# Reshaping a minibinder against a PLP-dependent aminotransferase

A binder at this site must cover leucine, methionine and aromatic side chains while accommodating the charged groups among them, on a surface made of both helices and loops. The target is a PLP-dependent aminotransferase family protein from Bacillota, and the binder is a 90-residue helical miniprotein. Every structure and every effect on binding described here is computed, not measured.

Target sequence: MKKYYLIYQQIRSKILSGEYRSGQKLPSKRVLADMNGCSLITVQRAYAMLEDEGYLFTHERRGYFVAPIEASGLRSEENRTHRYLPEPTCSQRQDFEYSVWFQTARKVLSEKRELLLEKAPNKGCAVLRNAIADYLYRYRGMFAQPEDIIIGSGAEQLYQSVVQILGRERIYGIEDPCYEQICRVYQSEGAELCYLKMGTDGIETVELQKHFGVLHVTPFHSYPSGVTTSIAKRYEYLKWAQQNDSYIVEDDFDSEFFIPMHPIESLYALSGDQRVIYINTFSKSISPSMRIGYMILPQSLRKTYEQALGEFSCSVPVMDQYILAEFLANGSFERHLNRMRKKLKNMQKTLDNKQMLW

Starting binder: GKRKKIAKKLKKLAKKVIKRFKEMSKDNPKDAKILKKQLKEKFRRLYDLIKNGSPDNREEIREAIYDLFHFLFYNFFSFDFPERLVDAFR

A model of the two together, with the target as the first chain:
């Protein structure tokens, strides 16, 4: 530690503790240099730093003085009136590979440096949007242009964005039963809802005859129903959207771990980049604390998006986006998914045993 | 029999899950109350189906297991409790 910084710290500490009082005159630079056995330049640097930070002021040709404590905003610890909120005291989750995540984060910090301090682009960082597009192509068989990928701060914020893009004049058709937060977010945004009865293969065909202009569905492992739609039902939804000049929001939150033995393509992939907004997050596949998701827009909504949301910064911090992008790009995410799928297959074999209970 | 043994394992597992959930949620007890209620209801549903069930209820029991499995996974974000749930049926 440099000598000027030690002198700076000692004086600052004495000012903050009250040992050096407001308005008190400090030793001259020469006196302090003699006291500390150091050069005048060393003390000058320390005093300049203290003055620049507002701890000292100079009175012309009369020396250095301690700034008023009220101007510093200093408060006594003895007068603290707020109560601290309770904090968790123990480990909350056991099997996420935090070491790989933190190693990825350290690499990103060392390599990206000042890029991590830049403002996030409106749709999110290019590095993350590119990494998601590559992942979708290789692992999901989905063709999405990075320019159509929009980063958001989890599913709820993305639902809010859907309303801001599609508007409130359309009625929003929702699965019944549905994940309650979908309904809460749409209602809080002022959207009118239409509840659509779920059958064993998805929304019952007769329900699609109701008057609405947006269909929010979870075609794979819907919650709480547990329903996964067939390919035939997915084409029925797409036909509905085309015939009614309407949009589908595909909420694909649970597919990464629970892909069926016979993979069924997403509505987005089947639609040919038309009328389907695809939403997915990393909350289920990585951690709910991640608060990172994305949507993929159909080409027909590019102008609408720019008009509604194009002037805002992305809500996800740049550092988080770069770390996730690296985690996707370096293969860590794919290895995590493969390990979890193997565990799921083994567990499913146990649950499919017909003699399990009898 | 076997169903009675499974039901006993589920009751023990439910107690462990609820205890850990309380520890995780000390900083937000109001929201924790909602999720804790849902957790108790899912365990009770499965417990009742297994205790009172017949071969005719096999699919309903399977659905209840998968529902609880998903709830455990996404609220604890690990396969630890989901694996223990599956192990109760081995």
């Amino acid at each position: 530690m440099k000598k000027y910084y030690l002198i700076y710290q000692q004086i600052r500490s004495k000012i903050l503790s009250g040992e050096y009082r407001s308005g008190q005159k400090l030793p001259s630079k020469r006196v302090l240099a003699d006291m500390n056995g150091c050069s005048l330049i060393t003390v000058q640097r320390a005093y300049a730093m203290l003055e620049d930070e507002g701890y000292l002021f100079t009175h012309e040709r009369r020396g250095y003085f301690v700034a008023p404590i009220e101007a510093s905003g200093l408060r006594s610890e003895e007068n603290r009136t707020h109560r601290y909120l309770p904090e968790p005291t123990c480990s909350q989750r056991q099997d996420f590979e935090y070491s790989v995540w933190f190693q990825t984060a350290r690499k990103v910090l060392s390599e990206k440096r000042e890029l991590l301090l830049e403002k996030a682009p409106n749709k999110g960082c290019a590095v993350l949007r590119n990494a998601i597009a590559d992942y979708l192509y290789r692992y999901r068989g989905m063709f999405a242009q990075p320019e159509d990928i929009i980063i958001g701060s989890g599913a709820e914020q993305l639902y809010q964005s859907v309303v801001q893009i599609l508007g409130r004049e359309r009625i929003y058709g929702i699965e019944d039963p549905c994940y309650e937060q979908i309904c809460r977010v749409y209602q809080s945004e002022g959207a009118e809802l239409c509840y659509l009865k779920m059958g064993t293969d998805g929304i019952e065909t007769v329900e699609l005859q109701k008057h609405f202009g947006v269909l929010h569905v979870t075609p794979f492992h819907s919650y709480p129903s547990g329903v996964t739609t067939s390919i035939a039902k997915r084409y029925e939804y797409l036909k509905w959207a085309q015939q009614n000049d309407s949009y589908i929001v595909e909420d694909d939150f649970d597919s990464e771990f629970f892909i069926p033995m016979h993979p069924i393509e997403s509505l987005y992939a089947l639609s040919g980049d038309q009328r389907v907004i695809y939403i997915n997050t990393f909350s289920k596949s990585i951690s709910p604390s991640m608060r990172i998701g994305y949507m993929i827009l159909p080409q027909s909504l590019r102008k609408t998006y720019e008009q509604a949301l194009g002037e805002f910064s992305c809500s996800v911090p740049v550092m988080d986006q770069y770390i996730l992008a690296e985690f996707l790009a370096n293969g860590s995410f794919e290895r995590h998914l493969n390990r979890m799928r193997k565990k799921l297959k083994n567990m499913q074999k146990t649950l499919d045993n017909k003699q399990m209970l009898w | 029999g076997k169903r009675k043994k499974i039901a006993k394992k589920l009751k023990k597992l439910a107690k462990k899950v609820i205890k850990r959930f309380k520890e995780m949620s000390k900083d937000n007890p109001k929201d924790a109350k909602i999720l804790k209620k849902q957790l108790k209801e899912k365990f009770r549903r499965l417990y009742d189906l297994i205790k009172n069930g017949s071969p005719d209820n096999r699919e309903e029991i399977r659905e209840a297991i998968y529902d609880l499995f998903h709830f455990l996974f996404y609220n604890f974000f690990s396969f630890d409790f989901p694996e223990r749930l599956v192990d109760a049926f081995r």

## 1. F77T

F77T is predicted to be deleterious. Binder Phe77 sits in a loop and rests against target Lys284 and Pro288, whereas the threonine candidate cannot be placed reliably. A small polar side chain probably covers too little of this surface, and the starting design stays.

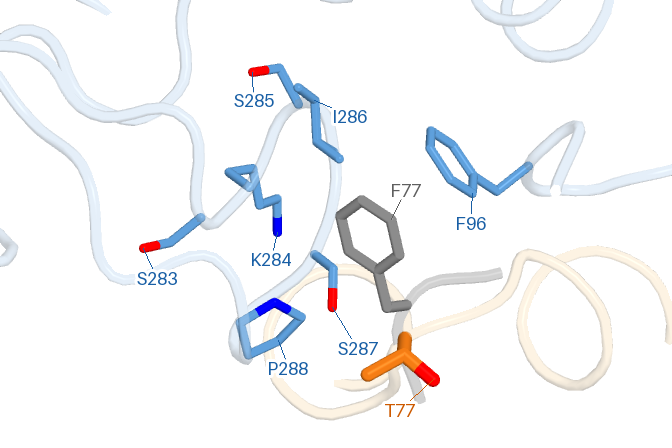
F77T near target Lys284 and Pro288, with the old side chain gray, the new one orange and target residues blue. Throughout, dashed lines are the polar contacts of just the one model drawn; the text follows the consensus of the predictions, so the two can differ.

## 2. F77W/E83V

The F77W/E83V candidate is expected to be a weaker binder. It enlarges the same loop ring and replaces binder Glu83, which touches target Met347 from helix 4. No dependable pose emerges, so neither substitution can be singled out.

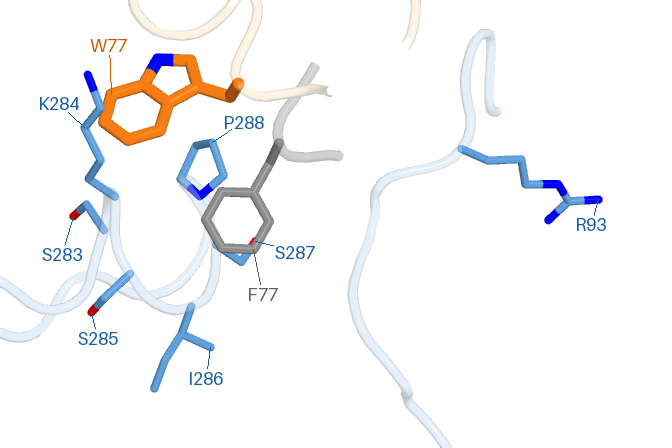
F77W beside target Arg93, Lys284 and Pro288.

## 3. M24H/Y74E

M24H/Y74E is predicted to be damaging. Binder Met24, in helix 1, meets target Gln92, while binder Tyr74, in helix 3, hydrogen-bonds to target Asp254 and leans on Lys284. The candidate's placement is uncertain, leaving the cause unresolved.

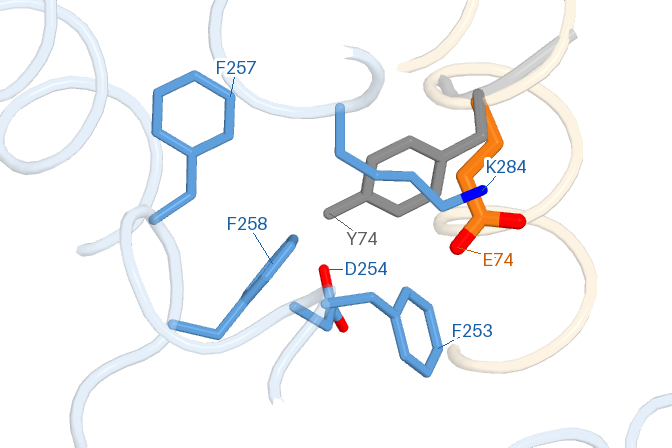
Y74E, overlaid on the earlier pose, near target Asp254, Phe257 and Lys284.

## 4. Y66F

Y66F is predicted to be neutral. In helix 3, binder Tyr66 lies against target Leu351, while phenylalanine only grazes target Gln348. The hydroxyl appears dispensable here, and the start remains the best design so far.

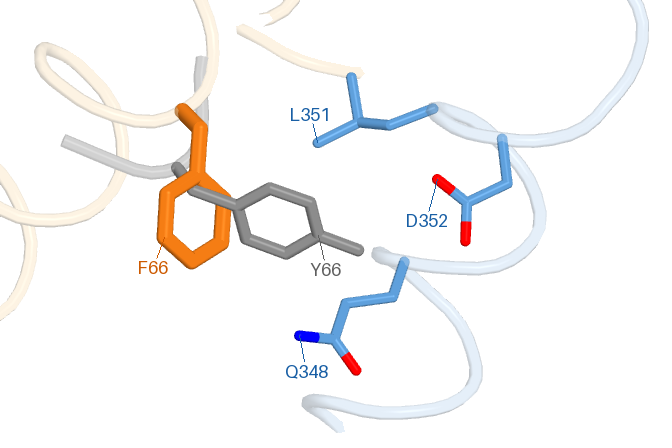
Y66F with target Gln348, Leu351 and Asp352.

## 5. N28M/D31N

N28M/D31N is expected to enhance affinity greatly. Neither original residue holds a steady contact. Now binder Met28, in a loop, lies on target Tyr179 and Glu180. Binder Asn31, in helix 2, hydrogen-bonds to the backbone of target Cys178 and Glu180 and nestles against Tyr223 and Pro224.

The pose shifts, and the backbones of binder Asp27 and Lys30 gain hydrogen bonds to target Arg184 and Glu180, respectively. A few contacts disappear, including a bond from binder Lys2 to target Gln355. Unlike aspartate, asparagine has a side chain that donates hydrogen bonds and would not repel target Glu180. This may help, although the gain belongs to the pair, and both substitutions are carried forward.

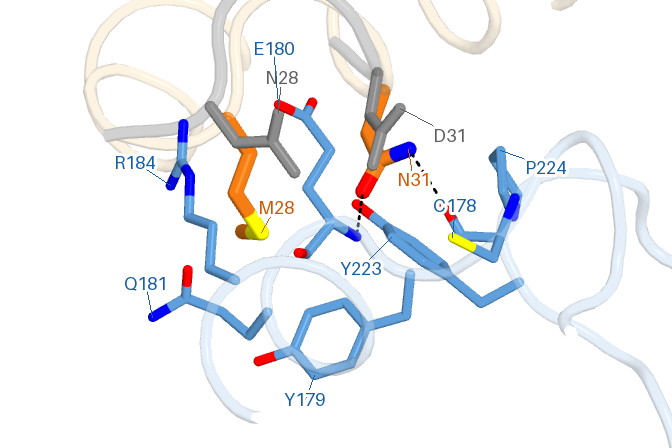
N28M/D31N near target Cys178, Tyr179, Glu180 and Tyr223, with the old binder overlaid on the new pose.

## 6. F77Y

F77Y is predicted to be tolerated, without a gain that would keep it. In the shifted pose, binder Phe77 touches target Asp254 and Lys284, and tyrosine retains only the latter. Taken with the threonine result, this suggests that a six-membered aromatic ring suits the position.

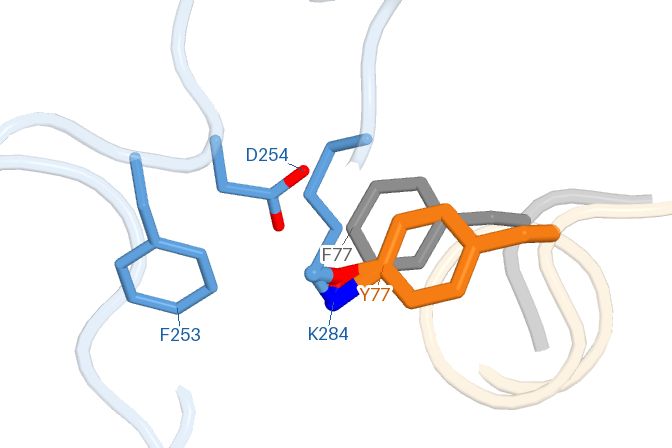
F77Y among target Phe253, Asp254 and Lys284.

## 7. R3N/F79E

Affinity is expected to fall with R3N/F79E. Binder Phe79, in helix 4, fits against target Met340, Lys343, Leu344, Met347 and Asp95, with a backbone hydrogen bond to that aspartate. Glutamate merely brushes target Gln94. In helix 1, binder Asn3 keeps arginine's contact with target Trp358 but loses Leu357. A carboxylate's poor match to a largely hydrophobic patch is a plausible cause, though it is not tested alone.

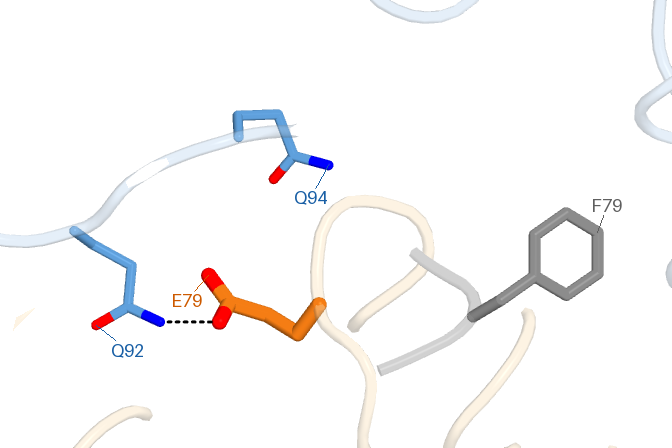
F79E near target Gln92 and Gln94, with the old binder overlaid on the new pose.

## 8. I65A

I65A is predicted to be neutral and is not retained. Binder Ile65, in helix 3, touches target Leu351 and Gln355, and alanine still reaches Leu351. New contacts from binder Phe89 to target Met356 and Leu357 may offset the lost bulk.

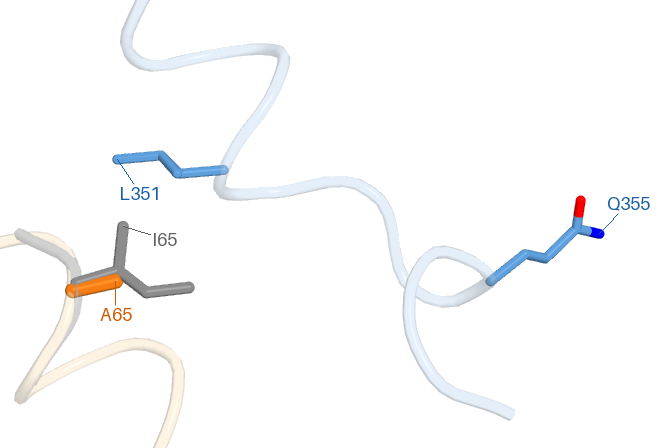
I65A beside target Leu351 and Gln355.

## 9. I61R/F69L

I61R/F69L is predicted to be beneficial. Both positions lie in helix 3. Binder Ile61 touches target Leu357 and Trp358, whereas arginine keeps the tryptophan contact and hydrogen-bonds to target Gln355, including its backbone. Binder Leu69 covers the same target residues as phenylalanine: Leu344, Met347, Gln348 and Leu351. The added bonds or a better leucine fit could be responsible, and the pair joins the best design so far.

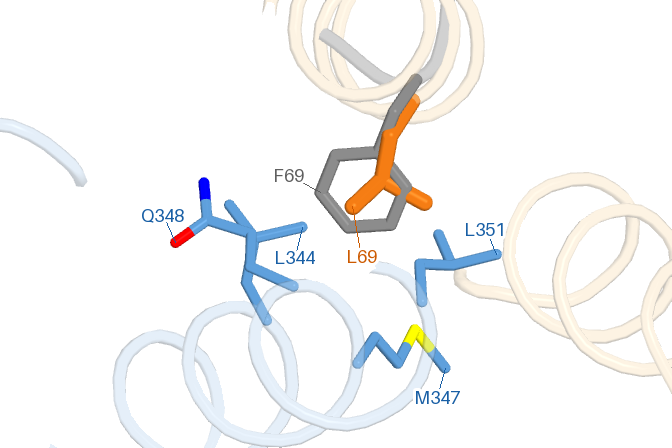
F69L against target Leu344, Met347, Gln348 and Leu351.

## 10. R58K/F76A

R58K/F76A is expected to leave affinity about unchanged. In helix 3, binder Lys58 touches target Met356 just as arginine does, while binder Ala76 loses phenylalanine's backbone hydrogen bond to target Gln92. New contacts elsewhere, such as binder Tyr66 bonding to target Asp352, may compensate. Neither substitution is kept.

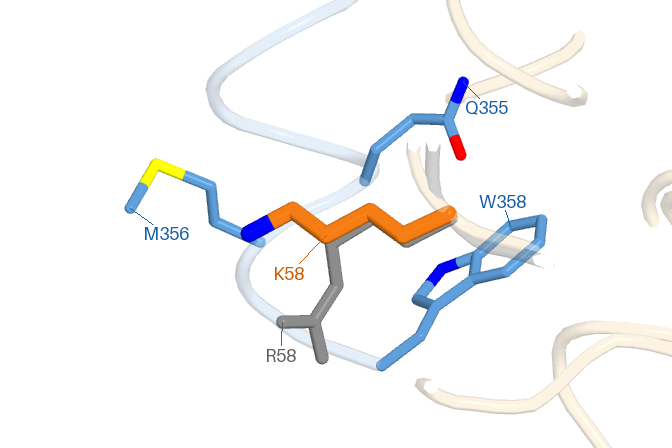
R58K near target Gln355, Met356 and Trp358.

## 11. N31P

N31P is expected to reduce affinity. Proline still sits against target Glu180, Tyr223 and Pro224, but binder Asn31's hydrogen bonds to target Cys178 and Glu180 vanish. Proline has neither a side-chain amide nor a backbone NH, which suggests that these bonds matter, though it may also distort the helix.

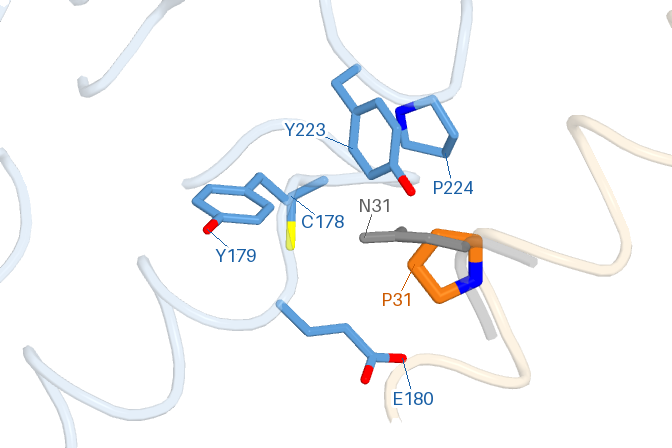
N31P with target Cys178, Glu180, Tyr223 and Pro224.

## 12. Y74E

On its own, Y74E is predicted to be tolerated. Binder Tyr74 now touches target His221 and bonds through its backbone to target Lys284. Glutamate instead hydrogen-bonds to His221 and touches target Phe258, apparently an even trade, so tyrosine stays. The contrast with candidate 3 could reflect either M24H or the changed design and pose.

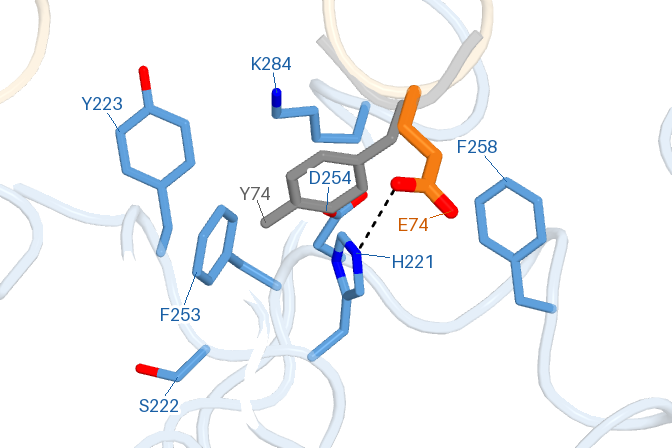
Y74E near target His221, Phe258 and Lys284.

## 13. E83L

The predicted effect of E83L is neutral, and glutamate stays. Binder Glu83 forms salt bridges with target Arg93 and Lys343 and touches Met347, while leucine preserves only the methionine contact. The bridges may add little net benefit, as is common when water competes for the charges.

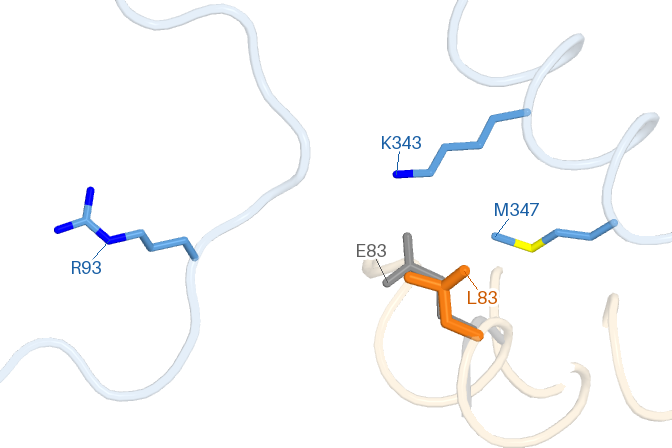
E83L beside target Arg93, Lys343 and Met347.

## 14. K30F/E83D

K30F/E83D is predicted to be severely damaging. In helix 2, binder Phe30 still touches target Glu180 but lacks lysine's backbone hydrogen bond to it. Nearby, binder Asp27 and Met28 lose their hold on target Arg184, Tyr179 and Glu180. Binder Asp83 keeps the bridge to target Lys343 but loses Arg93 and Met347. Disruption around position 30 is a likely contributor, yet the shorter acid may also matter, since the tolerated leucine keeps the methionine contact.

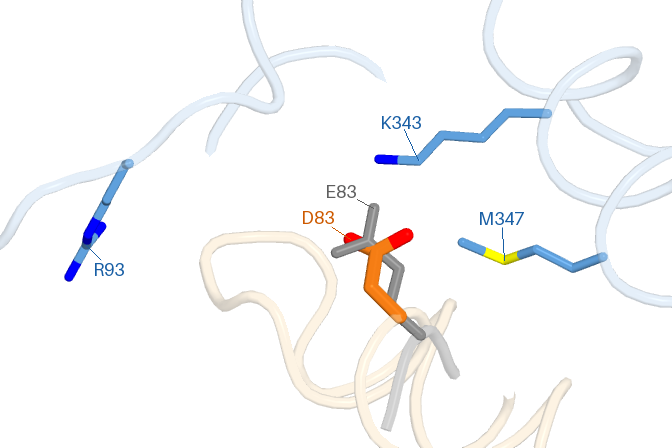
E83D with target Arg93, Lys343 and Met347.

## 15. P55A

P55A is predicted to be neutral and is left behind. Binder Pro55, in a loop, only skims target Trp358, and alanine makes no lasting contact, so there seems little to lose.

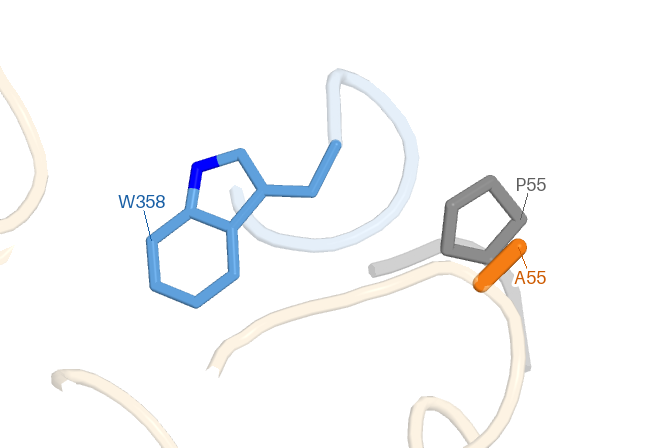
P55A near target Trp358.

## 16. Y66K

Y66K is predicted to be advantageous and is carried forward. Tyrosine and lysine both rest against target Gln348, so the contacts do not explain the gain. Attraction to nearby target Asp352 is possible, but no salt bridge from this lysine appears.

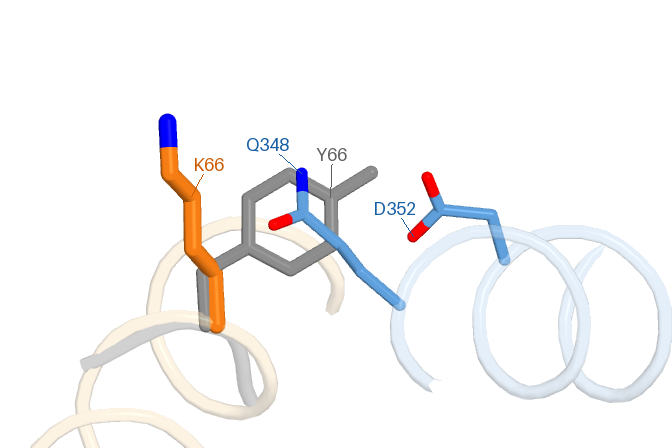
Y66K beside target Gln348 and Asp352.

## The resulting design

The best design overall is candidate 16, which carries N28M/D31N/I61R/Y66K/F69L. Its interface is modelled with confidence, and it is expected to be a much stronger binder than the start.

Final binder: GKRKKIAKKLKKLAKKVIKRFKEMSKDMPKNAKILKKQLKEKFRRLYDLIKNGSPDNREERREAIKDLLHFLFYNFFSFDFPERLVDAFR

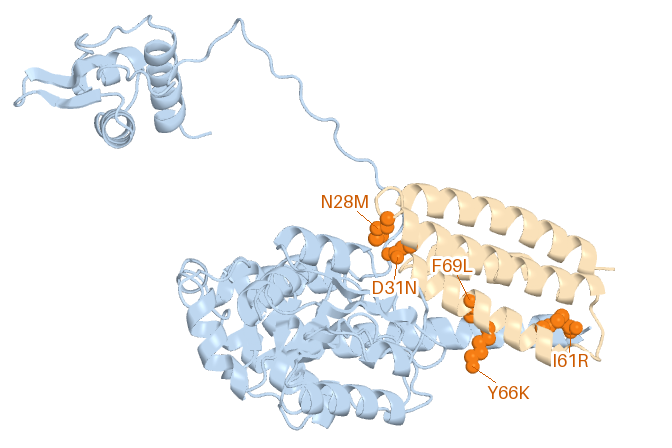
The final complex, with the target pale blue, the binder pale orange and the substituted side chains as orange spheres.

## What this target wants from a binder

The predictions favor a hold on the target segment from Cys178 to Arg184. The binder supplies a hydrogen-bonding amide at 31, paired with methionine at 28, and backbone bonds from 27 and 30.

They also favor nonpolar coverage of the target helix from Met340 to Leu351, provided by binder Leu69, Phe73, Phe79 and Val86, and phenylalanine or tyrosine at binder position 77 against target Lys284. Long basic side chains are preferred at two binder positions: lysine at 66 and, alongside Leu69, arginine at 61 reaching target Gln355.

Binder positions 55, 58, 65, 74, 76 and 83 each accept a substitution with little predicted change. The predictions argue against proline at 31 and threonine at 77. They also disfavor F77W/E83V, M24H/Y74E, R3N/F79E and especially K30F/E83D, although those warnings apply to the pairs rather than to either member alone.